# Varying a Helical Minibinder Against a Bacterial UPF0125 Protein

A tyrosine sits where a strand of the target gives way to a long loop, with an arginine next to it and a run of aliphatic side chains just beyond. It marks the site studied here on the bacterial UPF0125 protein SAMN05216387_10269. The binder is a two-helix miniprotein of 65 residues.

Target sequence: METRDPAIQIEVVYALPDHQVMRQLRLPPGATAEQAVNLSGINHLFPQIDLSRHKLGIFGKLVKPDRTLREGDRVEIYRPLILDPKDNRRKRARLQRGASITTTVPDGR

Starting binder sequence: SNEATYRILAGEVMRARRKIEKVISGEIKASPRELRNQIVGYLQSAKNLEMHIEAVAEAEAAANQ

This is the structural model for those sequences.
């Protein structure tokens, strides 16, 4: 007989700047974070979600997509990190060229 | 720029926190589920900011090597 009660309750969340999309799932034991994302349908709502670029977390701790889930886990899909290489490159060039004791203001130097 | 991104993400954290404060103070009514969802959103906005700060610090450390 088929069971209709998966062994674990999982939530998947994708937070946008001003709101969040949340889906609740019941999955068999041994399900992974990646499987939860795929089964939630959130990636169909947001086709730009790409797990090579969007890191995952569970209750604020980064996890790999193959992390085995536990009852009650909340899988969080984070937006991609975007660094400005020109910002870092410009500070680096100034430091090397100046060879001064300090030329930049706050810790962004 | 990294500073502009910081300001955007910090603004998201502050707006999310203010929404929660308004519910707790009673200025805005929200169901327990709505409040819980706002709290989850706040936690994720804080994580986005944290990840940005760490990534910038790591990039600056690498650039200074």

All structures and binding effects here are computed predictions, and experiments might show otherwise. Each trial makes one or two replacements in the incumbent, the best design so far, and is judged against it.

## Trial 1: S1N + E60Q

With S1N + E60Q, affinity for the target is predicted to decrease. In the incumbent, the binder's Ser1 grazes target Asp84 and Asp87, while its Glu60, late in helix 2, forms a salt bridge with target Lys91. Glutamine lacks the charge for that bridge, but the variant cannot be placed reliably on the target, so the cause remains uncertain.

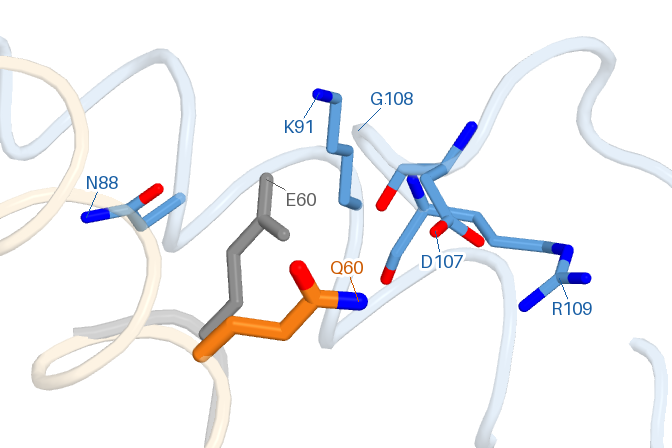
E60Q is laid onto the earlier pose near target Asn88 and Lys91, with the old side chain gray, the new one orange and target residues blue. These views use one predicted model apiece and draw its polar contacts as dashes; a bond that most other predictions lack is treated as absent in the text.

## Trial 2: T5E + Q44V

The T5E + Q44V variant's predicted affinity increases greatly. In helix 1, Thr5 has no lasting partner, whereas Glu5 rests against target Ile82. In helix 2, Gln44 lies on target Val13, Ala15 and Glu76, and Val44 exchanges the Val13 contact for Tyr78. Nearby, binder Asn48 gains a hydrogen bond to the backbone of target Arg79, although contacts with target Gln20 and Leu81 are lost elsewhere.

A compact, nonpolar valine plausibly suits this alanine and tyrosine surface better than a polar amide, though the trial does not separate the replacements. Both pass into the new incumbent.

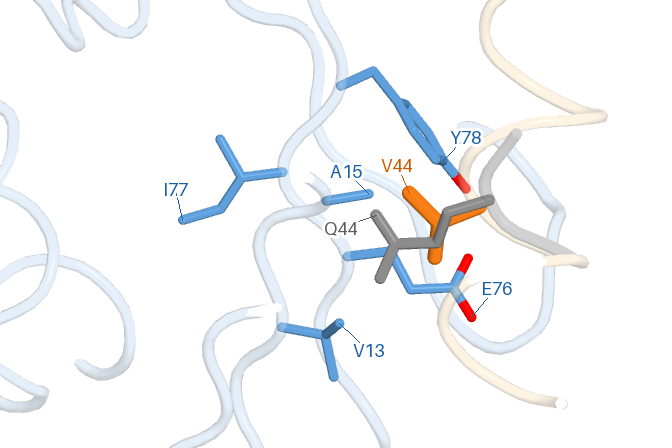
Q44V is shown with target Val13, Ala15, Glu76 and Tyr78.

## Trial 3: N48E

Adding N48E to the binder is expected to make little difference to binding. Like the asparagine, Glu48 hydrogen-bonds to the backbone of target Arg79, and it adds a salt bridge to that residue and packing against target Tyr78. Binder Ala55, meanwhile, loses touch with target Leu81. The cost of stripping water from a charge may offset the gains, and Asn48 stays.

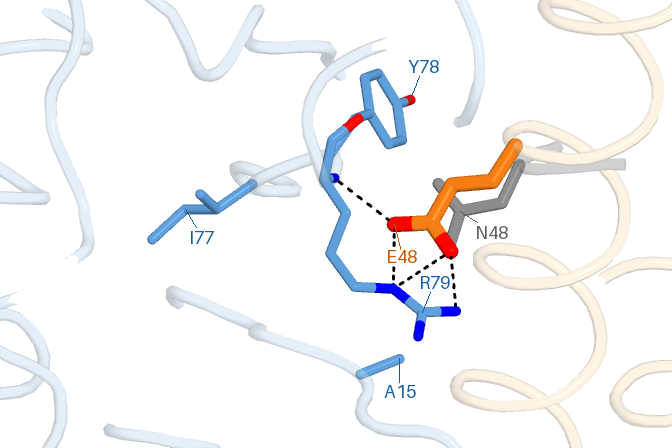
N48E is shown beside target Tyr78 and Arg79.

## Trial 4: V56E

With V56E in place, modelled binding is about the same as for the incumbent. Binder Val56 only brushes target Leu83. The longer glutamate lies against that leucine, but binder Ala55 ceases to, so one contact appears to substitute for another. The replacement is not kept.

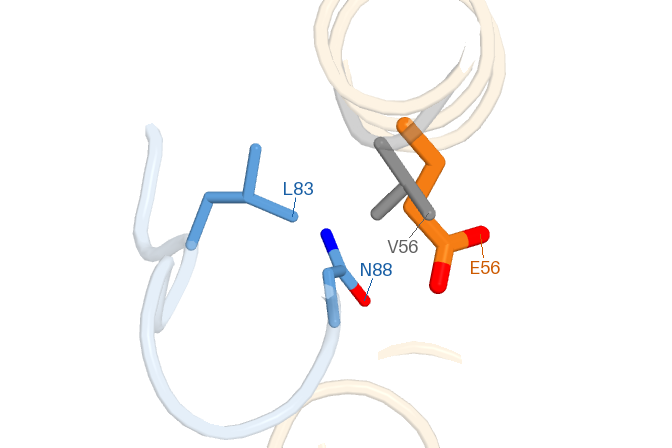
V56E is shown near target Leu83 and Asn88.

## Trial 5: V56A + A59S

With V56A + A59S, affinity is expected to fall. Binder Ala56 gives up valine's slight contact with target Leu83, and Ser59 skims target Arg92 where alanine skimmed Asn88. The whole binder shifts, and its Asn2 loses hydrogen bonds with target Asp84 and Asp87. That loosening may explain the decline, despite a regained bond to target Gln20. The incumbent stands.

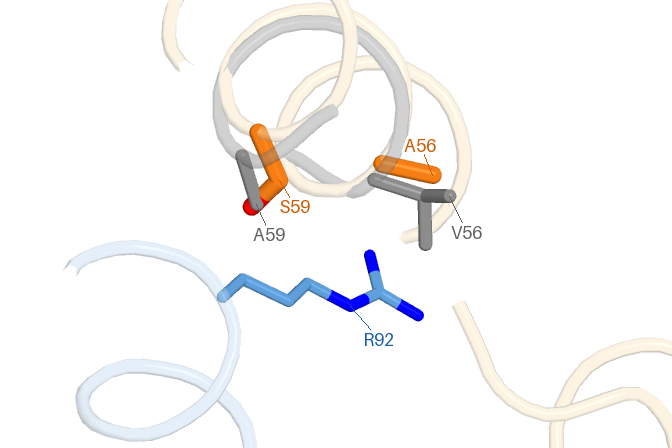
V56A + A59S is shown with target Arg92, the old binder laid onto the new pose.

## Trial 6: A55I

The A55I variant's computed affinity decreases. Alanine and isoleucine at this helix 2 position both sit against target Leu81 and Leu83, and binder Met51 and Ala59 even gain packing on those leucines. The contacts therefore do not explain the loss. A bulky, branched side chain may fit less comfortably here, and Ala55 is retained.

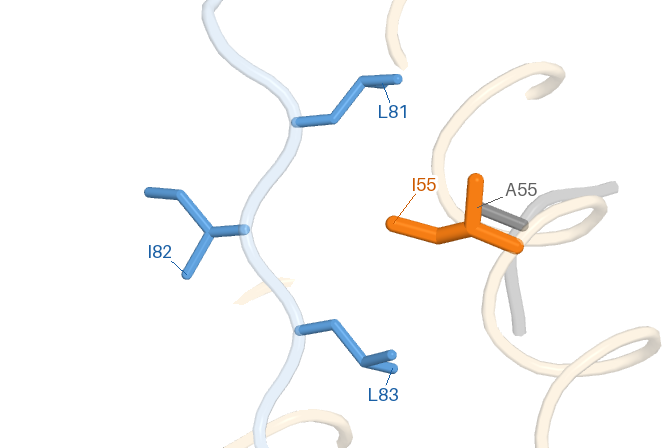
A55I is shown against target Leu81, Ile82 and Leu83.

## Trial 7: E12D + Q38H

Adding E12D + Q38H should leave predicted binding much as it is. Although shorter than glutamate, Asp12 in helix 1 still meets target Pro17 and pairs with target Arg79. Binder His38, like the glutamine, has only a glancing contact with target Gln20. The chemistry at the interface is largely conserved, and the incumbent remains.

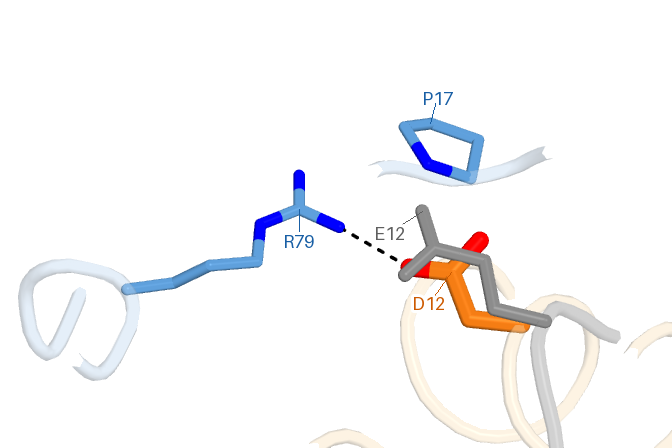
E12D is shown with target Pro17 and Arg79.

## Trial 8: R15M

With R15M in place, computed binding roughly matches the incumbent's. Binder Arg15 makes a salt bridge with target Asp18 and a hydrogen bond to the backbone of target Pro17, while methionine simply leans on Asp18. The polar links seem to be worth little, perhaps because water competes for them. Arg15 stays.

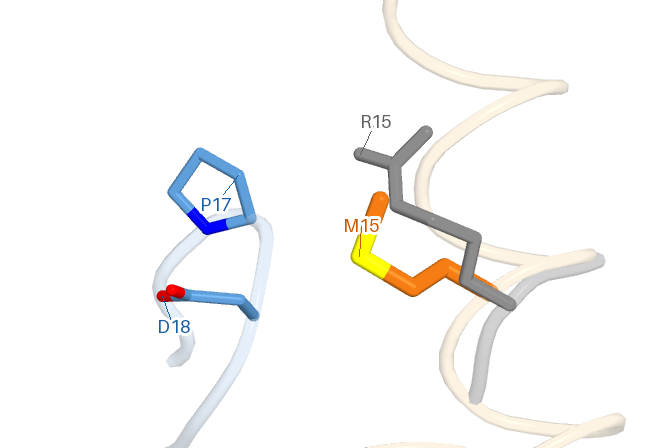
R15M is shown beside target Pro17 and Asp18.

## Trial 9: L43Y + Q65E

With L43Y + Q65E, affinity is predicted to drop. Binder Leu43 scarcely reaches target Arg74, whereas Tyr43 contacts target Phe59, Gly60 and Glu76 and hydrogen-bonds to the backbone of Phe59 and Gly60. The binder's terminal residue 65 has no steady partner in either form. The added contacts do not account for the result, a reminder that a larger interface need not be a better one. Neither replacement is kept.

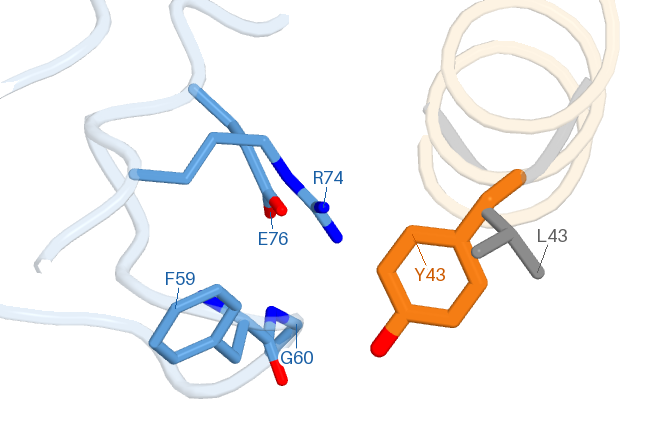
L43Y is shown among target Phe59, Gly60, Arg74 and Glu76.

## Trial 10: S45L

The S45L variant's predicted affinity increases. Ser45, in the middle of helix 2, hardly reaches target Ala15, but leucine packs against it. Binder Lys47 also settles on target Gly60, while Asn48 and Ala55 lose packing on target Arg79 and Leu81, respectively. Covering the alanine's methyl group with a nonpolar side chain is the likely benefit, and Leu45 joins the incumbent.

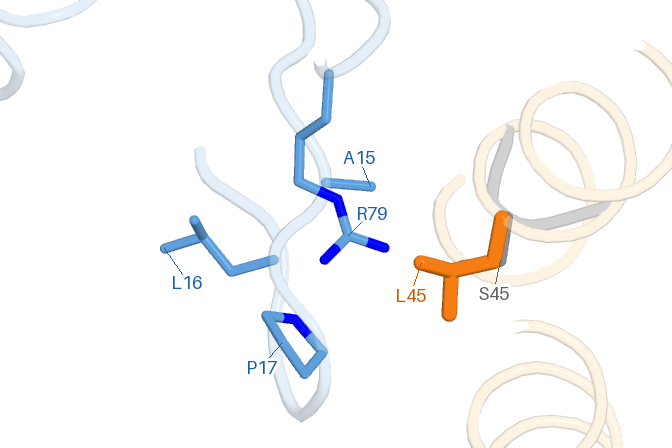
S45L is shown with target Ala15, Leu16, Pro17 and Arg79.

## Trial 11: V40G

Adding V40G is expected to make binding far weaker. Binder Val40 nestles among Val13, Met22 and Arg74 on the target's strands. Glycine has no side chain to fill that space, and it also tends to destabilize helices. Binder Val44 picks up contact with target Val13, but apparently cannot compensate. This single replacement identifies position 40 as an anchor, and valine stays.

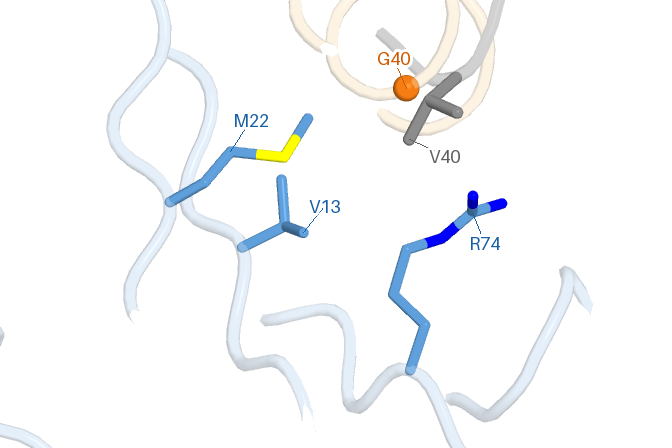
V40G is shown over target Val13, Met22 and Arg74.

## Trial 12: Q38N + Q65D

With Q38N + Q65D in place, predicted binding is about level with the incumbent's. Binder Asn38 turns a faint contact with target Gln20 into a hydrogen bond, and the binder's residue 65 remains unengaged. A bond at the rim may merely replace one made to water. The pair is not carried forward.

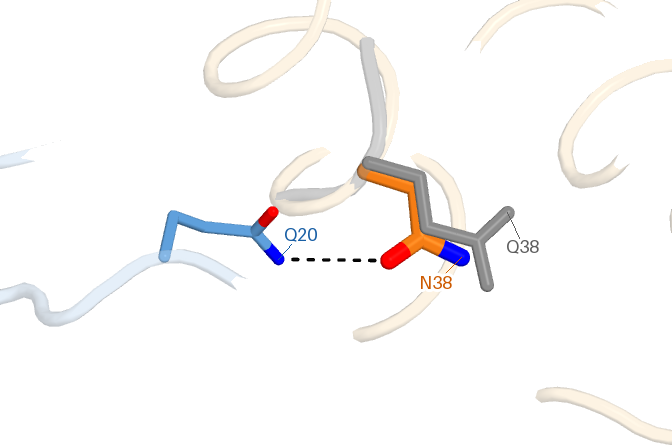
Q38N is shown next to target Gln20.

## Trial 13: E5D + L45F

With E5D + L45F, affinity is expected to fall sharply. Binder Asp5 keeps glutamate's contact with target Ile82, and Phe45 spreads beyond target Ala15 onto Leu16 and Pro17. Binder Asn2 loses its hydrogen bond to the backbone of target Asp84. The rigid ring may be too large for the space that leucine occupies, though the aspartate could share the blame. The incumbent holds.

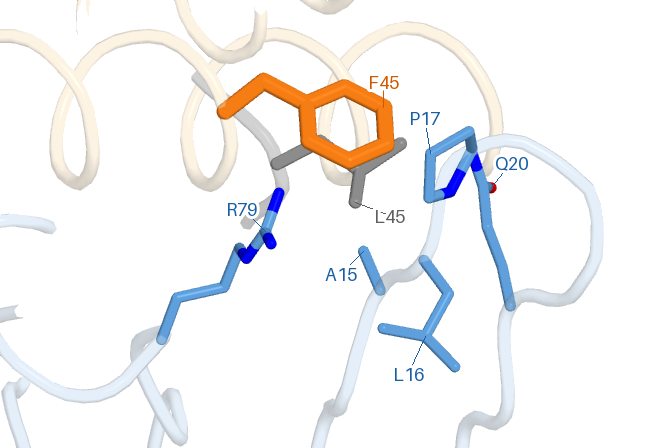
L45F is shown with target Ala15, Leu16, Pro17, Gln20 and Arg79.

## Trial 14: E12L + L45Y

The E12L + L45Y variant's computed affinity decreases greatly. No trustworthy bound arrangement emerges, so its contacts are unknown. Leucine cannot reproduce the salt bridge from binder Glu12 to target Arg79, and tyrosine again puts a ring where binder Leu45 meets target Ala15. Either change could be responsible, and both are discarded.

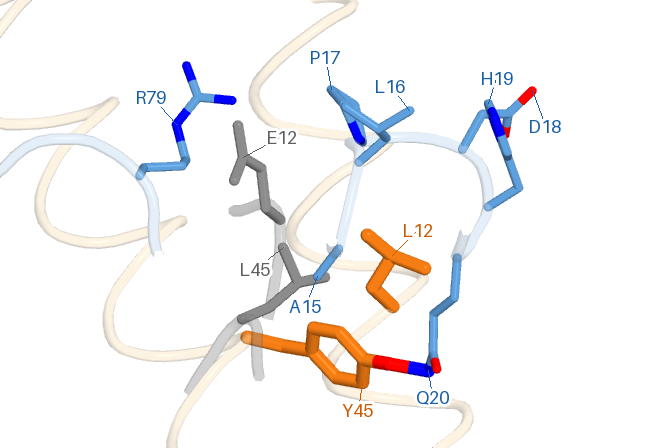
E12L + L45Y is shown near target Ala15 through Gln20 and Arg79.

## Trial 15: R15A

Adding R15A should make modelled binding little different. In this incumbent, binder Arg15 only grazes target Pro17, and alanine makes no lasting contact at all. Together with the methionine variant, this suggests that position 15 contributes little. The incumbent is unchanged.

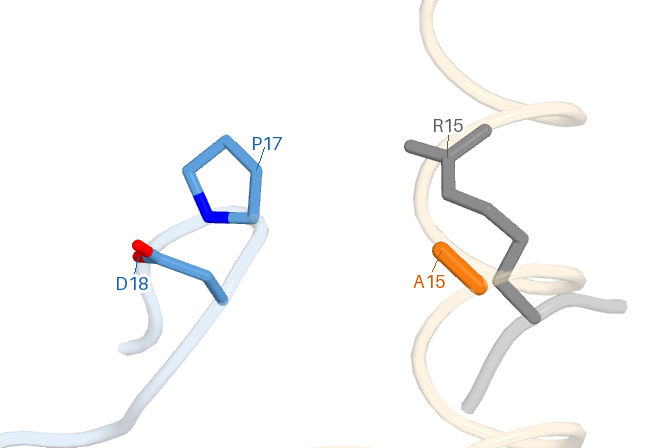
R15A is shown near target Pro17 and Asp18.

## Trial 16: N2D + M51L

With N2D + M51L in place, binding is predicted to be about the same as for the incumbent. Binder Asp2, like asparagine, hydrogen-bonds with target Asp84 and Asp87. It adds contact with target Leu83 but brings a like charge close to Asp87. Binder Leu51 keeps methionine's packing on target Leu62 and Tyr78 while losing Lys55 and Leu81. The preserved contacts may be the more important ones. Neither replacement is adopted.

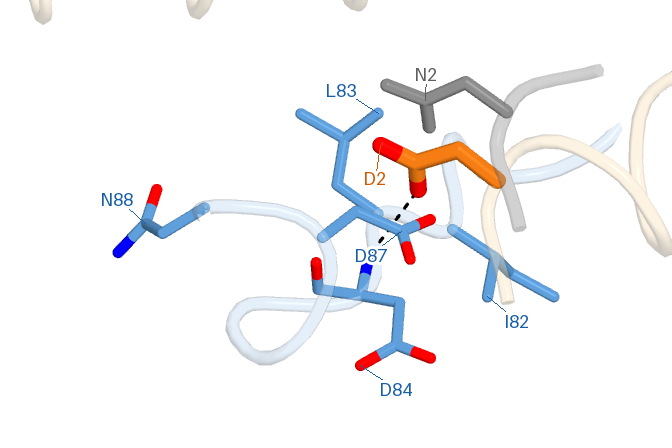
N2D is shown with target Leu83, Asp84, Asp87 and Asn88.

## Trial 17: E5T + N48E

With E5T + N48E, affinity is predicted to rise. Restoring binder Thr5 gives up the contact with target Ile82. Binder Asn48 by now only skims the target, whereas Glu48 lies against target Tyr78 and Arg79, engaging the arginine through both its backbone and its charge.

N48E alone is neutral in trial 3, where Asn48 already makes a hydrogen bond. The gain here could reflect the changed setting with Leu45, the return of threonine, or both. This variant becomes the incumbent.

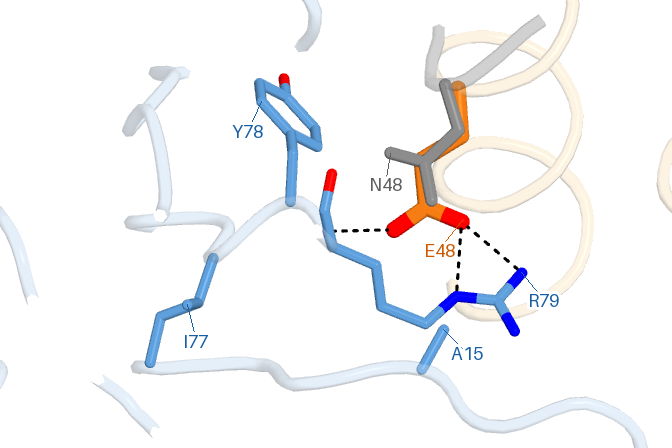
N48E is shown with target Ala15, Ile77, Tyr78 and Arg79.

## Trial 18: Q38M + A46V

The Q38M + A46V variant's predicted affinity is maintained. Binder Met38 touches target Gln20 as lightly as glutamine does, and neither alanine nor valine at binder position 46 engages the target. Both helix 2 positions appear peripheral, and the incumbent stays.

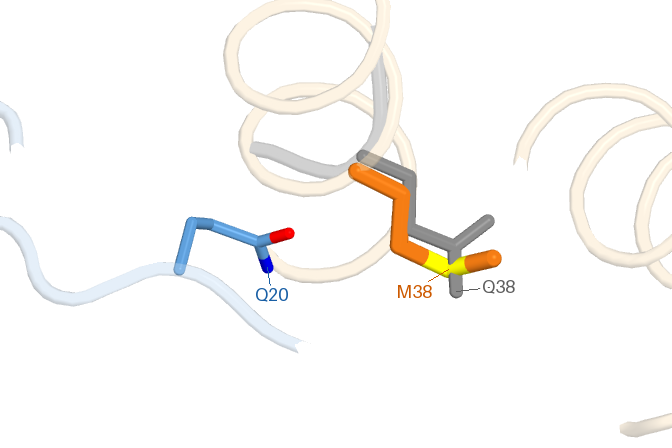
Q38M is shown beside target Gln20.

## Trial 19: V40I + H52F

Adding V40I + H52F is expected to leave binding essentially unchanged. Binder Ile40 covers target Val13, Met22 and Arg74 just as valine does. Binder His52 brushes target Leu81 and Ile82, while Phe52 rests on target Leu83, and binder Met51 loses contact with target Lys55. The anchor seems to tolerate an extra carbon, but the pair is not kept.

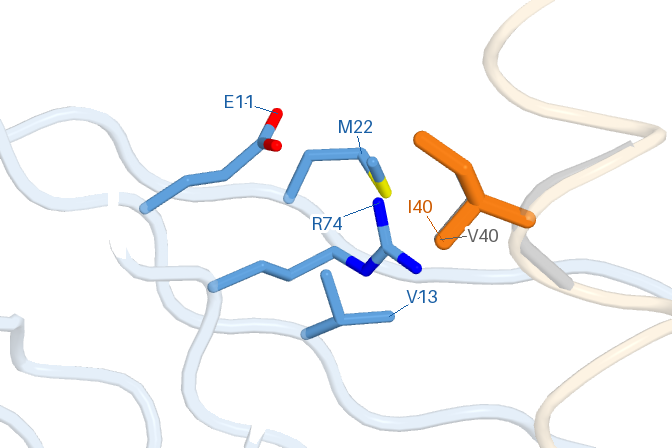
V40I is shown with target Glu11, Val13, Met22 and Arg74.

## The resulting design

The best design overall is: SNEATYRILAGEVMRARRKIEKVISGEIKASPRELRNQIVGYLVLAKELEMHIEAVAEAEAAANQ

It differs from the start by Q44V + S45L + N48E and is predicted to bind far more strongly, with a confidently modelled interface. Since position 5 is threonine again, that advantage does not require Glu5.

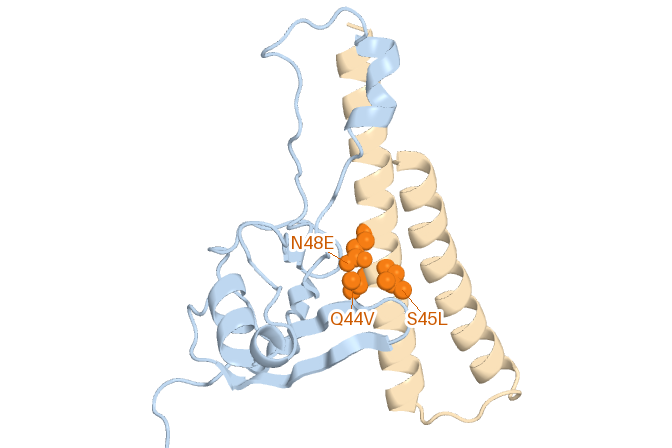
The final complex is shown with the target pale blue, the binder pale orange and the side chains changed by Q44V + S45L + N48E as orange spheres.

## What this target wants from a binder

The predictions favor a helix that lays medium-sized aliphatic side chains across the target's strands. Binder position 40 calls for valine or isoleucine against target Val13, Met22 and Arg74. Valine appears to suit position 44, between target Ala15 and Tyr78, and leucine suits position 45, over Ala15. Farther along, methionine or leucine at 51 covers target Leu62 and Tyr78, and alanine at 55 meets target Leu81 and Leu83.

Around this core, the favored design offers acidic side chains at 12 and 48 to target Arg79, and hydrogen bonds from position 2 to target Asp84 and Asp87. Binder Arg36 pairs with target Glu11, and binder Lys47 bonds to the backbone of target Gly60, though neither is varied. Binder positions 15 and 38 are permissive.

The predictions disfavor glycine at 40 and isoleucine at 55. Less certainly, because the evidence comes from paired replacements, they also argue against aromatic rings at 43 or 45 and against removing the negative charge at 12 or 60.